# A nanobody on the surface of a zinc uptake regulator

The surface in question runs from the target's amino terminus along a helix to neighbouring loops and short strands, mixing leucines with polar side chains and exposed backbone. It belongs to a zinc uptake regulator from an unclassified Candidatus Tokpelaia, and the sequence may cover just one domain. All structures and outcomes here are computed predictions, and none has been measured.

Target: MKLTSKQDSVLSLLLQEKKTLSAYTILERLRHQGFRAPLQVYRVLDKLIELGLVHRLESMNSFIACSYPQFENHTLIAFTICKHCENITEFHNKILNEELNKYMQTIHFQEEGTKLEIRGTCALCQKRQVIS

Starting nanobody (VHH): EVQLVESGGGLVQAGGSLRLFCAASGFTFSNYRMAWLRQAPGKRREWVALISPKGKAIYADSVKDRFTISRDNAKNTVSLQMNSLKPEDTAIYFCARLGGGRIDLWGQGTQVTVSS

Residues are numbered sequentially along each chain, without an antibody numbering scheme. Edits are always in the binder. Each variant is built on and compared with the reference, the best design so far.

## The CDR2 and CDR3 loops

The first variant changes Lys54 to His, Gly100 to Met and Gly101 to Thr. Their original contacts are unknown, because the starting design cannot be placed reliably on the target. The result is a poorer predicted binder. It too lacks a dependable pose, so contacts offer no explanation.

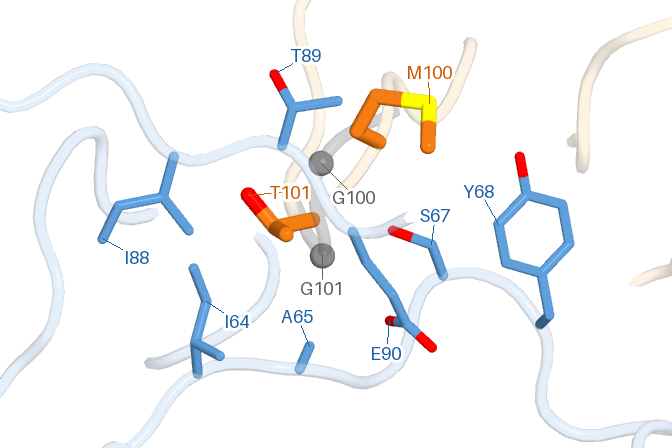
Gly100 to Met and Gly101 to Thr near target Ala65, Ser67 and Glu90, with old side chains gray, new ones orange and target residues blue. In every panel, a dashed line is a polar contact in that particular model; the text goes by what most predictions agree on, which may be fewer bonds.

Again from the unplaced starting design, Ser52 goes to Gln, Ile58 to Phe and Arg102 to Tyr. This is a predicted gain and becomes the reference. A defined pose appears: Gln52 rests on target Pro69, Phe58 on target Met1 and Leu53, and Tyr102 on target Glu17 and Lys18, with a hydrogen bond to target Asn87. The rings may anchor separate patches, although no edit can be credited individually.

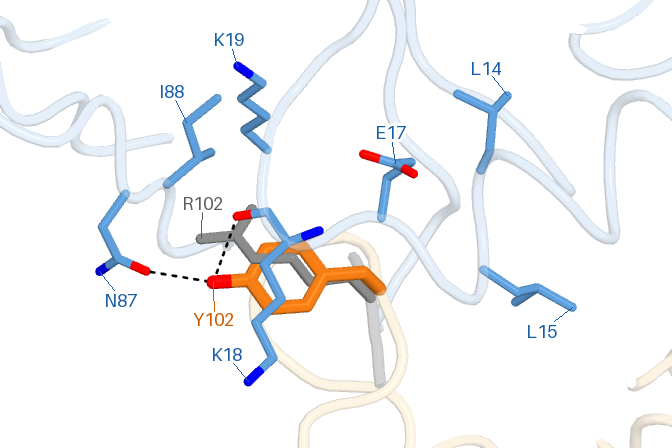
Arg102 to Tyr beside target Glu17, Lys18 and Asn87.

## The target's Ser67 loop and Leu15 helix

Binder Arg33, in CDR1, hydrogen-bonds to the backbone of target Gly52 and Cys66 and lies against Cys66, Ser67 and Pro69. Changing Arg33 to Tyr is predicted to strengthen binding, and the edit is kept. The tyrosine covers target Ser67, Tyr68 and Pro69 and bonds to the Tyr68 backbone. The benefit could come from this fit or simply from removing a long, charged side chain.

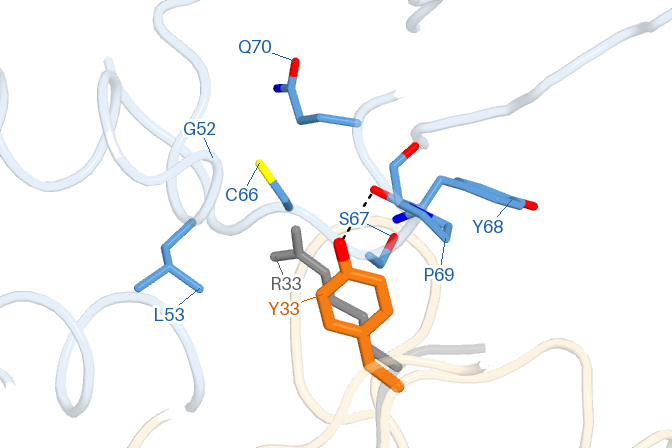
Arg33 to Tyr along target Cys66, Ser67, Tyr68 and Pro69.

Next come Leu98 to Ile and Ile103 to Val. Both original residues touch target Leu15, and Ile103 also shares a backbone hydrogen bond with it. The pair is predicted to be harmless but no help, so the reference stands. These contacts survive, and binder Arg45 now touches target Gln16. The patch apparently accepts similar aliphatic side chains.

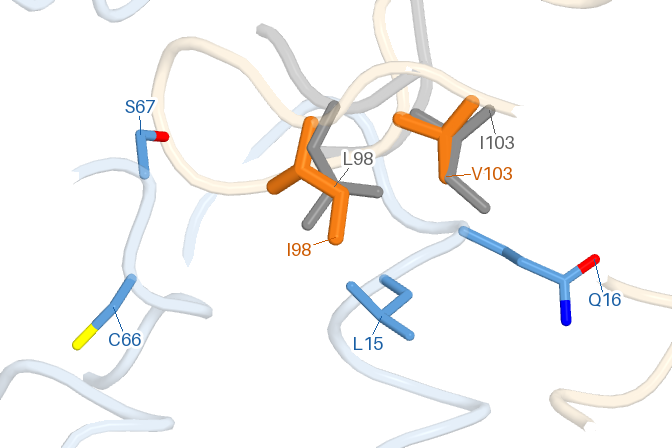
Leu98 to Ile and Ile103 to Val around target Leu15 and Gln16.

Another variant takes Tyr33 to Arg, Phe58 to Ile and Tyr102 to Gly, removing the rings on the target's Ser67 loop, its Met1 and Leu53, and its Glu17 and Lys18, respectively. Binding is predicted to weaken. Arg33 bonds to the target's Gly52 backbone, Ile58 adds target Leu3 to its neighbours, and the Gly102 backbone bonds to target Ser67. Binder Gly101 loses its backbone bond to target Ala65. Reversing the helpful edit at 33 probably contributes, as may the other lost rings.

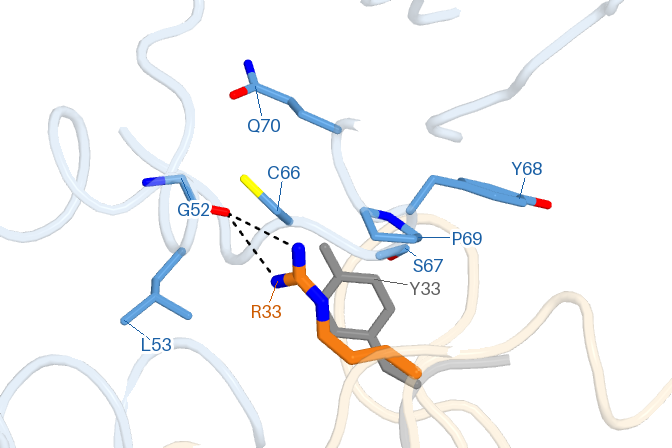
Tyr33 to Arg near target Gly52, Ser67 and Pro69.

Binder Tyr59 pairs through its backbone with target Met1 and Leu3, while Leu98 and Ile103 sit on target Leu15. Changing Tyr59 to His, Leu98 to Tyr and Ile103 to Val brings a large predicted loss. No reliable pose remains. Since Val103 is tolerated alongside Ile98, suspicion falls on His59 or the bulky Tyr98.

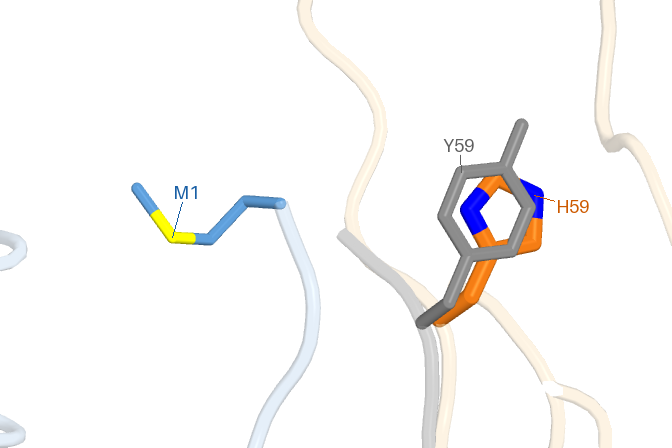
Tyr59 to His beside target Met1.

## CDR1 and the target's amino terminus

The edits Tyr33 to Ser and Ala57 to Leu alter a ring lying along target Ser67 to Pro69 and a residue whose backbone bonds to target Met1. The variant is a much better predicted binder and takes over as the reference. Ser33 only grazes the loop, and Leu57 keeps the backbone bond. New hydrogen bonds link binder Glu46, Trp47 and Gln52 to target Ser12, Asp8 and the Gly52 backbone, respectively. A small residue at 33 may let the binder settle better, but its share cannot be separated from that of Leu57.

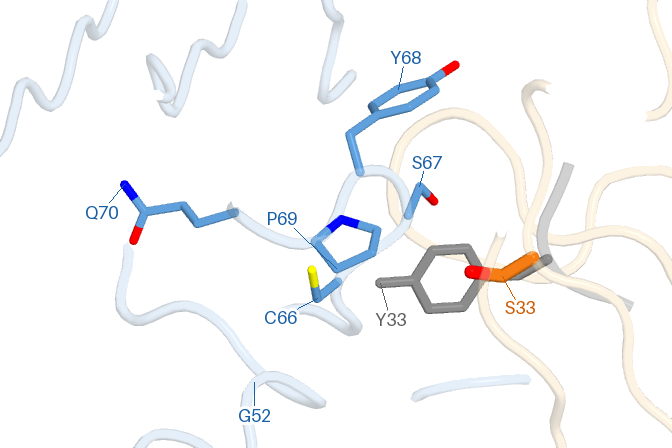
Tyr33 to Ser near target Ser67, Tyr68 and Pro69.

Binder Phe29 has no lasting contact with the target. Changing Phe29 to Leu leaves predicted binding essentially unchanged, and the edit is not kept. The leucine also stays clear. The bond from binder Glu46 to target Ser12 disappears, suggesting that it matters little.

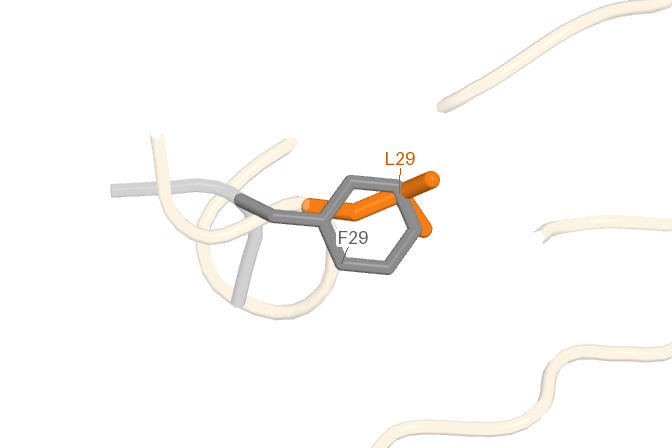
Phe29 to Leu, with no target residue close enough to be drawn.

Leu57 to Ala, Phe58 to Val and Tyr102 to Gly together trim the residues meeting target Met1, Leu53, Glu17 and Lys18. They are predicted to be very harmful. Ala57 loses the backbone bond to target Met1, Val58 touches target Met1, Leu3 and Leu53, and Gly102 only brushes the surface. Binder Ser33 gains bonds to target Ser67, but binder residues 45 to 47 lose bonds to target Gln16 and Ser12. The smaller side chains probably loosen the fit at both sites.

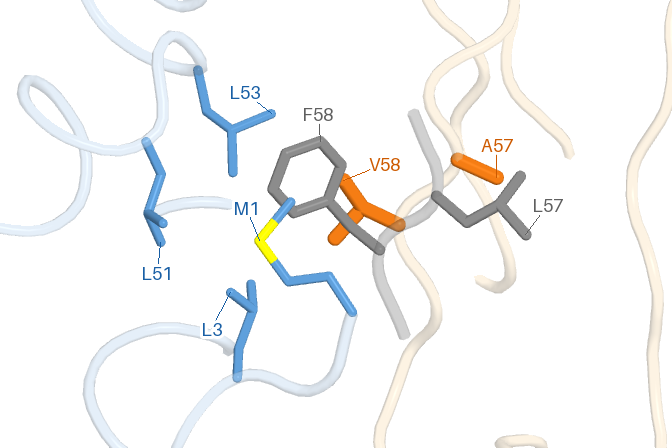
Leu57 to Ala and Phe58 to Val near target Met1, Leu3 and Leu53.

## Around target Pro69 and Phe71

The next edits are Ser33 to His, Leu50 to Met and Gln52 to Val. In the reference, Ser33 skims target Ser67 and Pro69, Leu50 touches target Leu53, and Gln52 bonds to the target's Gly52 backbone while resting on Pro69. A large predicted loss follows. His33 bonds to the backbone of target Cys66 and Ser67, Met50 moves to target Leu15, and Val52 meets target Phe71. Hydrogen bonds to the backbone of target Gly52, Leu51 and Glu90 vanish, which may outweigh the additions.

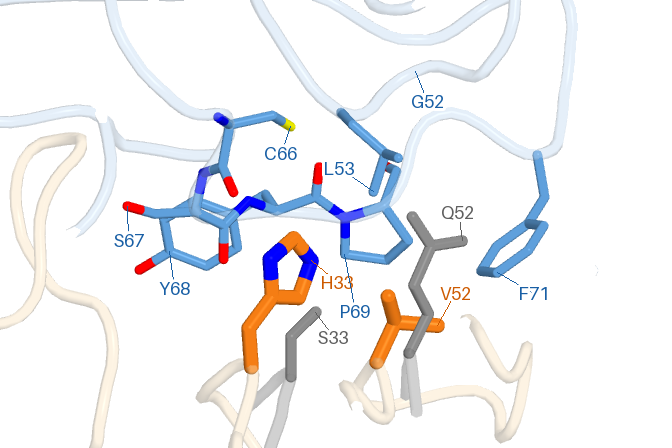
Ser33 to His and Gln52 to Val near target Gly52, Ser67, Pro69 and Phe71.

Binder Lys54 leans on target Phe71, Phe58 lies on target Met1 and Leu53, and the Gly99 backbone bonds to target Ser67. With Lys54 to Phe, Phe58 to Tyr and Gly99 to Leu, the design is a far poorer predicted binder. Its placement becomes uncertain. Crowding at 99 or a hydroxyl in the nonpolar patch at 58 could be responsible, and Phe54 cannot be excluded.

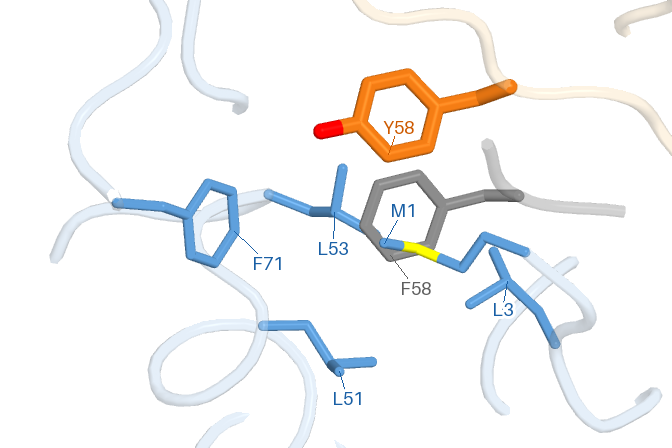
Phe58 to Tyr near target Met1, Leu3 and Leu53.

Tyr32 to Pro replaces a binder residue that just reaches target Tyr68. The edit is predicted to be harmful. Proline makes only glancing contact with target Ser67 and Tyr68, and binder Trp47 loses its bond to target Asp8. The local contacts explain little, though proline's rigid backbone may distort CDR1.

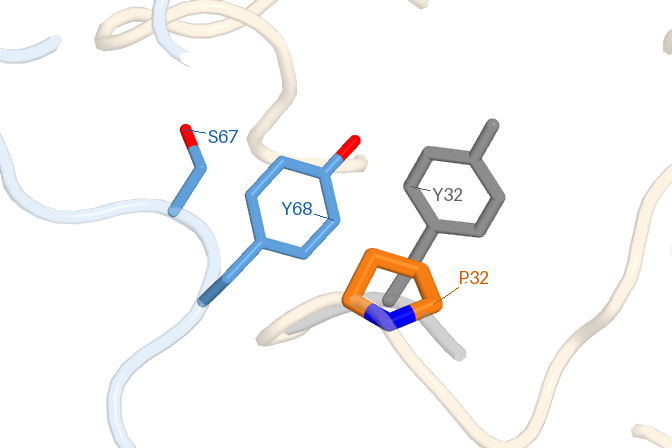
Tyr32 to Pro beside target Ser67 and Tyr68.

## CDR3 between the target's helix and strands

Lys54 to Phe, at the contact with target Phe71, is now paired with Gly101 to Tyr, at a residue whose backbone bonds to target Ala65 and Ser67. Predicted binding weakens sharply. Phe54 shifts to target Gln70, while Tyr101 bonds to the target's Lys18 backbone and touches Lys18, Lys19, Ile64 and Ile88. Both original bonds at 101 go, as does the bond from binder Gly100 to target Glu90. Added bulk plausibly spoils the close approach that glycine allows, although Phe54 may share the blame.

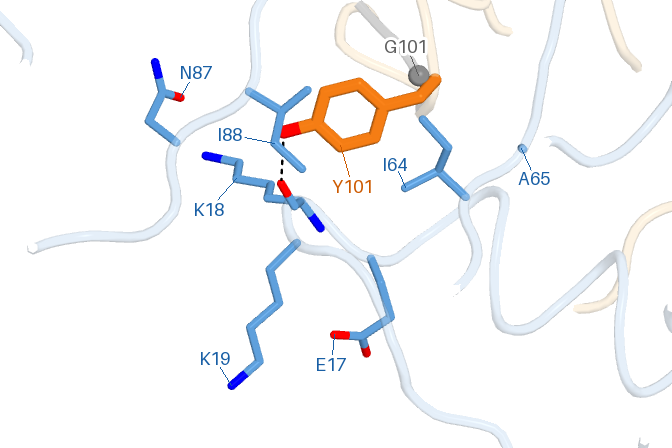
Gly101 to Tyr among target Lys18, Lys19, Ile64, Ala65 and Ile88.

Leu57 to Ala and Phe58 to Val, at target Met1 and Leu53, return with Tyr102 to Lys, which replaces the ring on target Glu17 and Lys18. This variant is a much poorer predicted binder, with no trustworthy pose. Lysine might in principle pair with target Glu17, but it does not rescue the shortened CDR2 side chains.

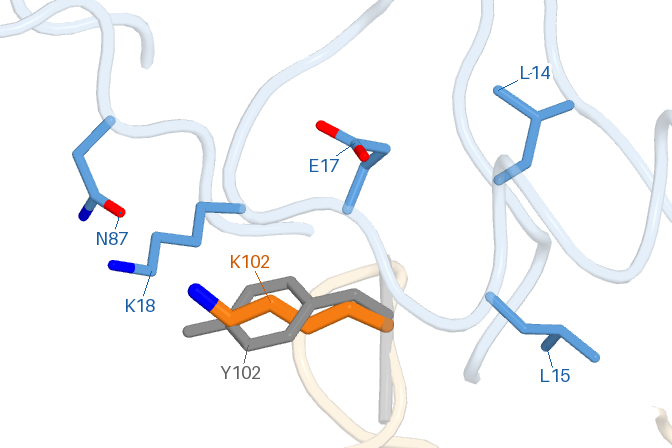
Tyr102 to Lys near target Glu17, Lys18 and Asn87.

Leu57 to Pro and Phe58 to Val alter the same amino-terminal contact, while Leu98 to Phe enlarges a residue touching target Leu15 and Ser67. The combination is predicted to weaken binding greatly. The model finds no dependable placement. Proline lacks the amide hydrogen often used in backbone pairing, and a ring at 98 may be too large, but neither cause is isolated.

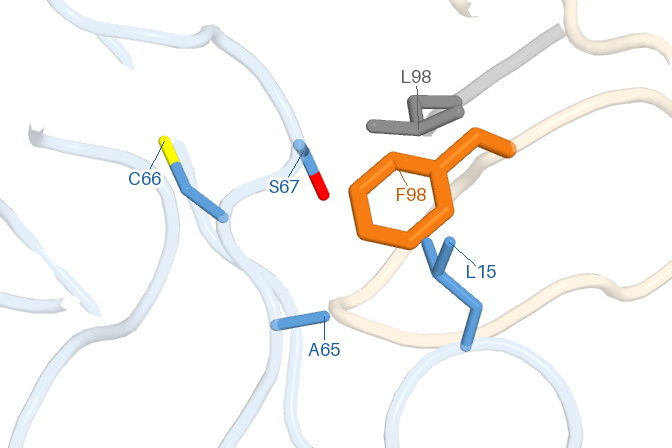
Leu98 to Phe near target Leu15, Ala65 and Ser67.

A single edit, Ile103 to Gln, changes a residue that lies against target Leu15 and bonds to its backbone. The predicted loss is large. The binder shifts, Gln103 finds no stable partner, and binder Leu37 and Arg45 lose their contacts with target Gln16, although Tyr32 and Ser33 gain contacts with target Ser67. Given the tolerance of valine, position 103 appears to need a nonpolar side chain.

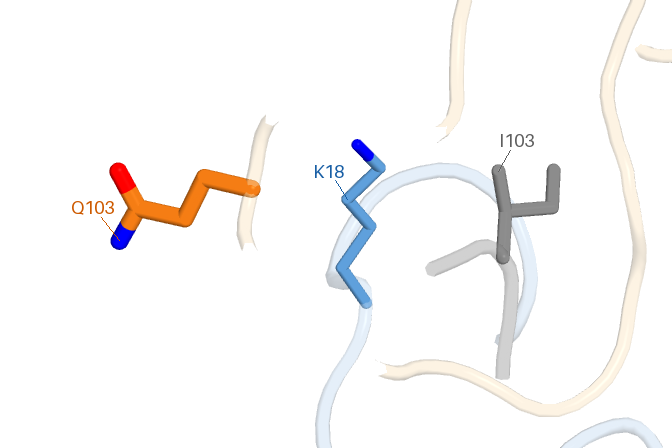
Ile103 to Gln near target Lys18, with the old binder laid onto the new pose.

## The loops flanking target Ser67

Binder Asn31 lightly touches target Tyr68, Pro53 rests on target Pro69, and Lys54 on target Phe71. Changing Asn31 to Lys, Pro53 to Val and Lys54 to Asn is predicted to be helpful, giving a new reference. Lys31 remains peripheral, Val53 keeps the Pro69 contact, and Asn54 touches both Pro69 and Phe71. Binder Arg45 now lies against target Gln16, while bonds to target Ser12 and Leu51 are lost. CDR2 may fit the loop more closely, though the individual contributions are unknown.

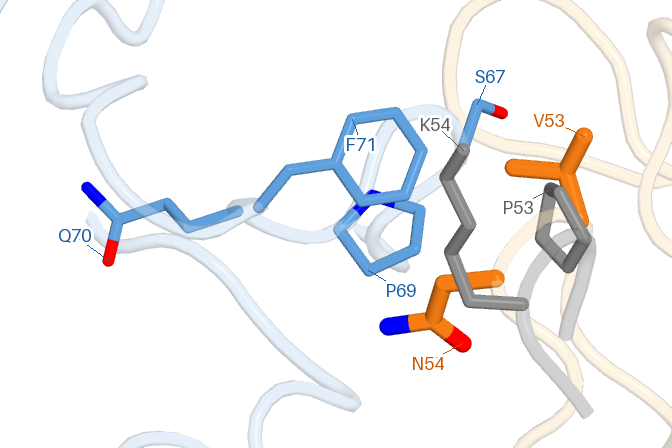
Pro53 to Val and Lys54 to Asn beside target Pro69 and Phe71.

Leu57 to Val and Phe58 to Leu, at target Met1 and Leu53, accompany Gly100 to Asn, at a residue whose backbone bonds to target Ser67 and Glu90. The outcome is a large predicted loss. Val57 loses steady contact, Leu58 adds target Leu3, and Asn100 trades its bonds for a contact with target Thr89. Binder Tyr59 also loses its backbone bond to target Leu3. Disrupted backbone pairing in both loops is a likely cause.

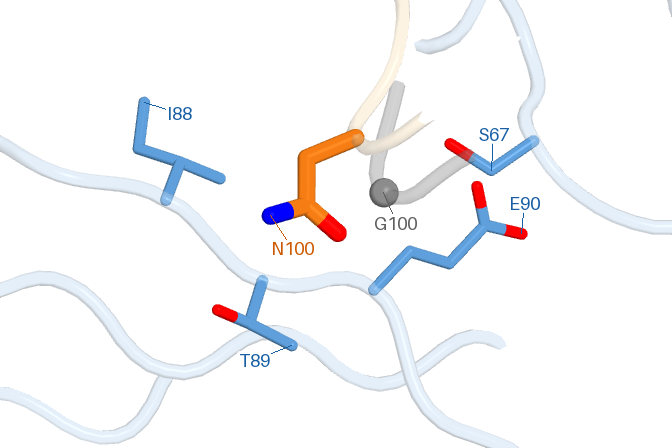
Gly100 to Asn near target Ser67, Thr89 and Glu90.

## The whole interface

The best design carries Lys31, Ser33, Gln52, Val53, Asn54, Leu57, Phe58 and Tyr102. It is a far better predicted binder than the start, and its interface is modelled with confidence.

Final nanobody: EVQLVESGGGLVQAGGSLRLFCAASGFTFSKYSMAWLRQAPGKRREWVALIQVNGKLFYADSVKDRFTISRDNAKNTVSLQMNSLKPEDTAIYFCARLGGGYIDLWGQGTQVTVSS

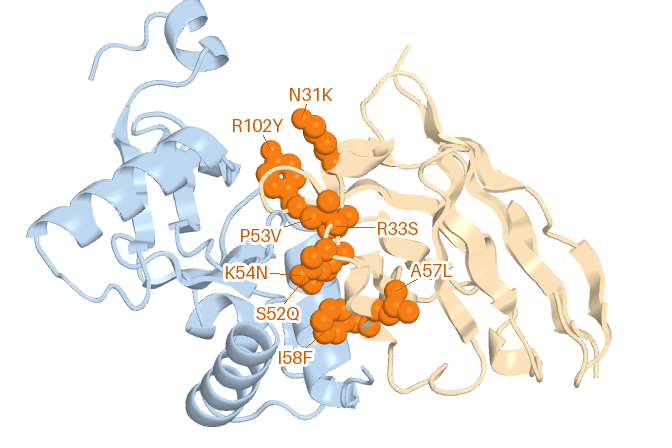
The final complex, with the target pale blue, the binder pale orange and side chains that differ from the start as orange spheres.

The predictions favor backbone pairing supported by nonpolar contact. Binder Leu57 and Tyr59 pair with the target's amino terminus, with aromatic Phe58 over target Met1 and Leu53. Binder Gly100 and Gly101 bring their backbone to target Ala65, Ser67 and Glu90, while Tyr102 covers target Glu17 and Lys18. Target Leu15 suits aliphatic residues at 98 and 103. The target's Ser67 to Phe71 loop is best met by small Ser33 and by Gln52, Val53 and Asn54, the glutamine also bonding to target Gly52.

The unedited framework contributes as well. Binder Trp47 lies along the target's helix, Leu37, Arg45 and Trp106 surround target Gln16, and Asp65 forms a salt bridge with target Lys2.

The clearest edits to avoid, each predicted to be harmful alone, are polar glutamine at 103 and proline at 32. Evidence from combined edits also argues against enlarging the CDR3 glycines, placing rings at 54 or 98, and shrinking residues 57, 58 or 102. Extra side-chain contacts are not favored when they come at the expense of backbone pairing.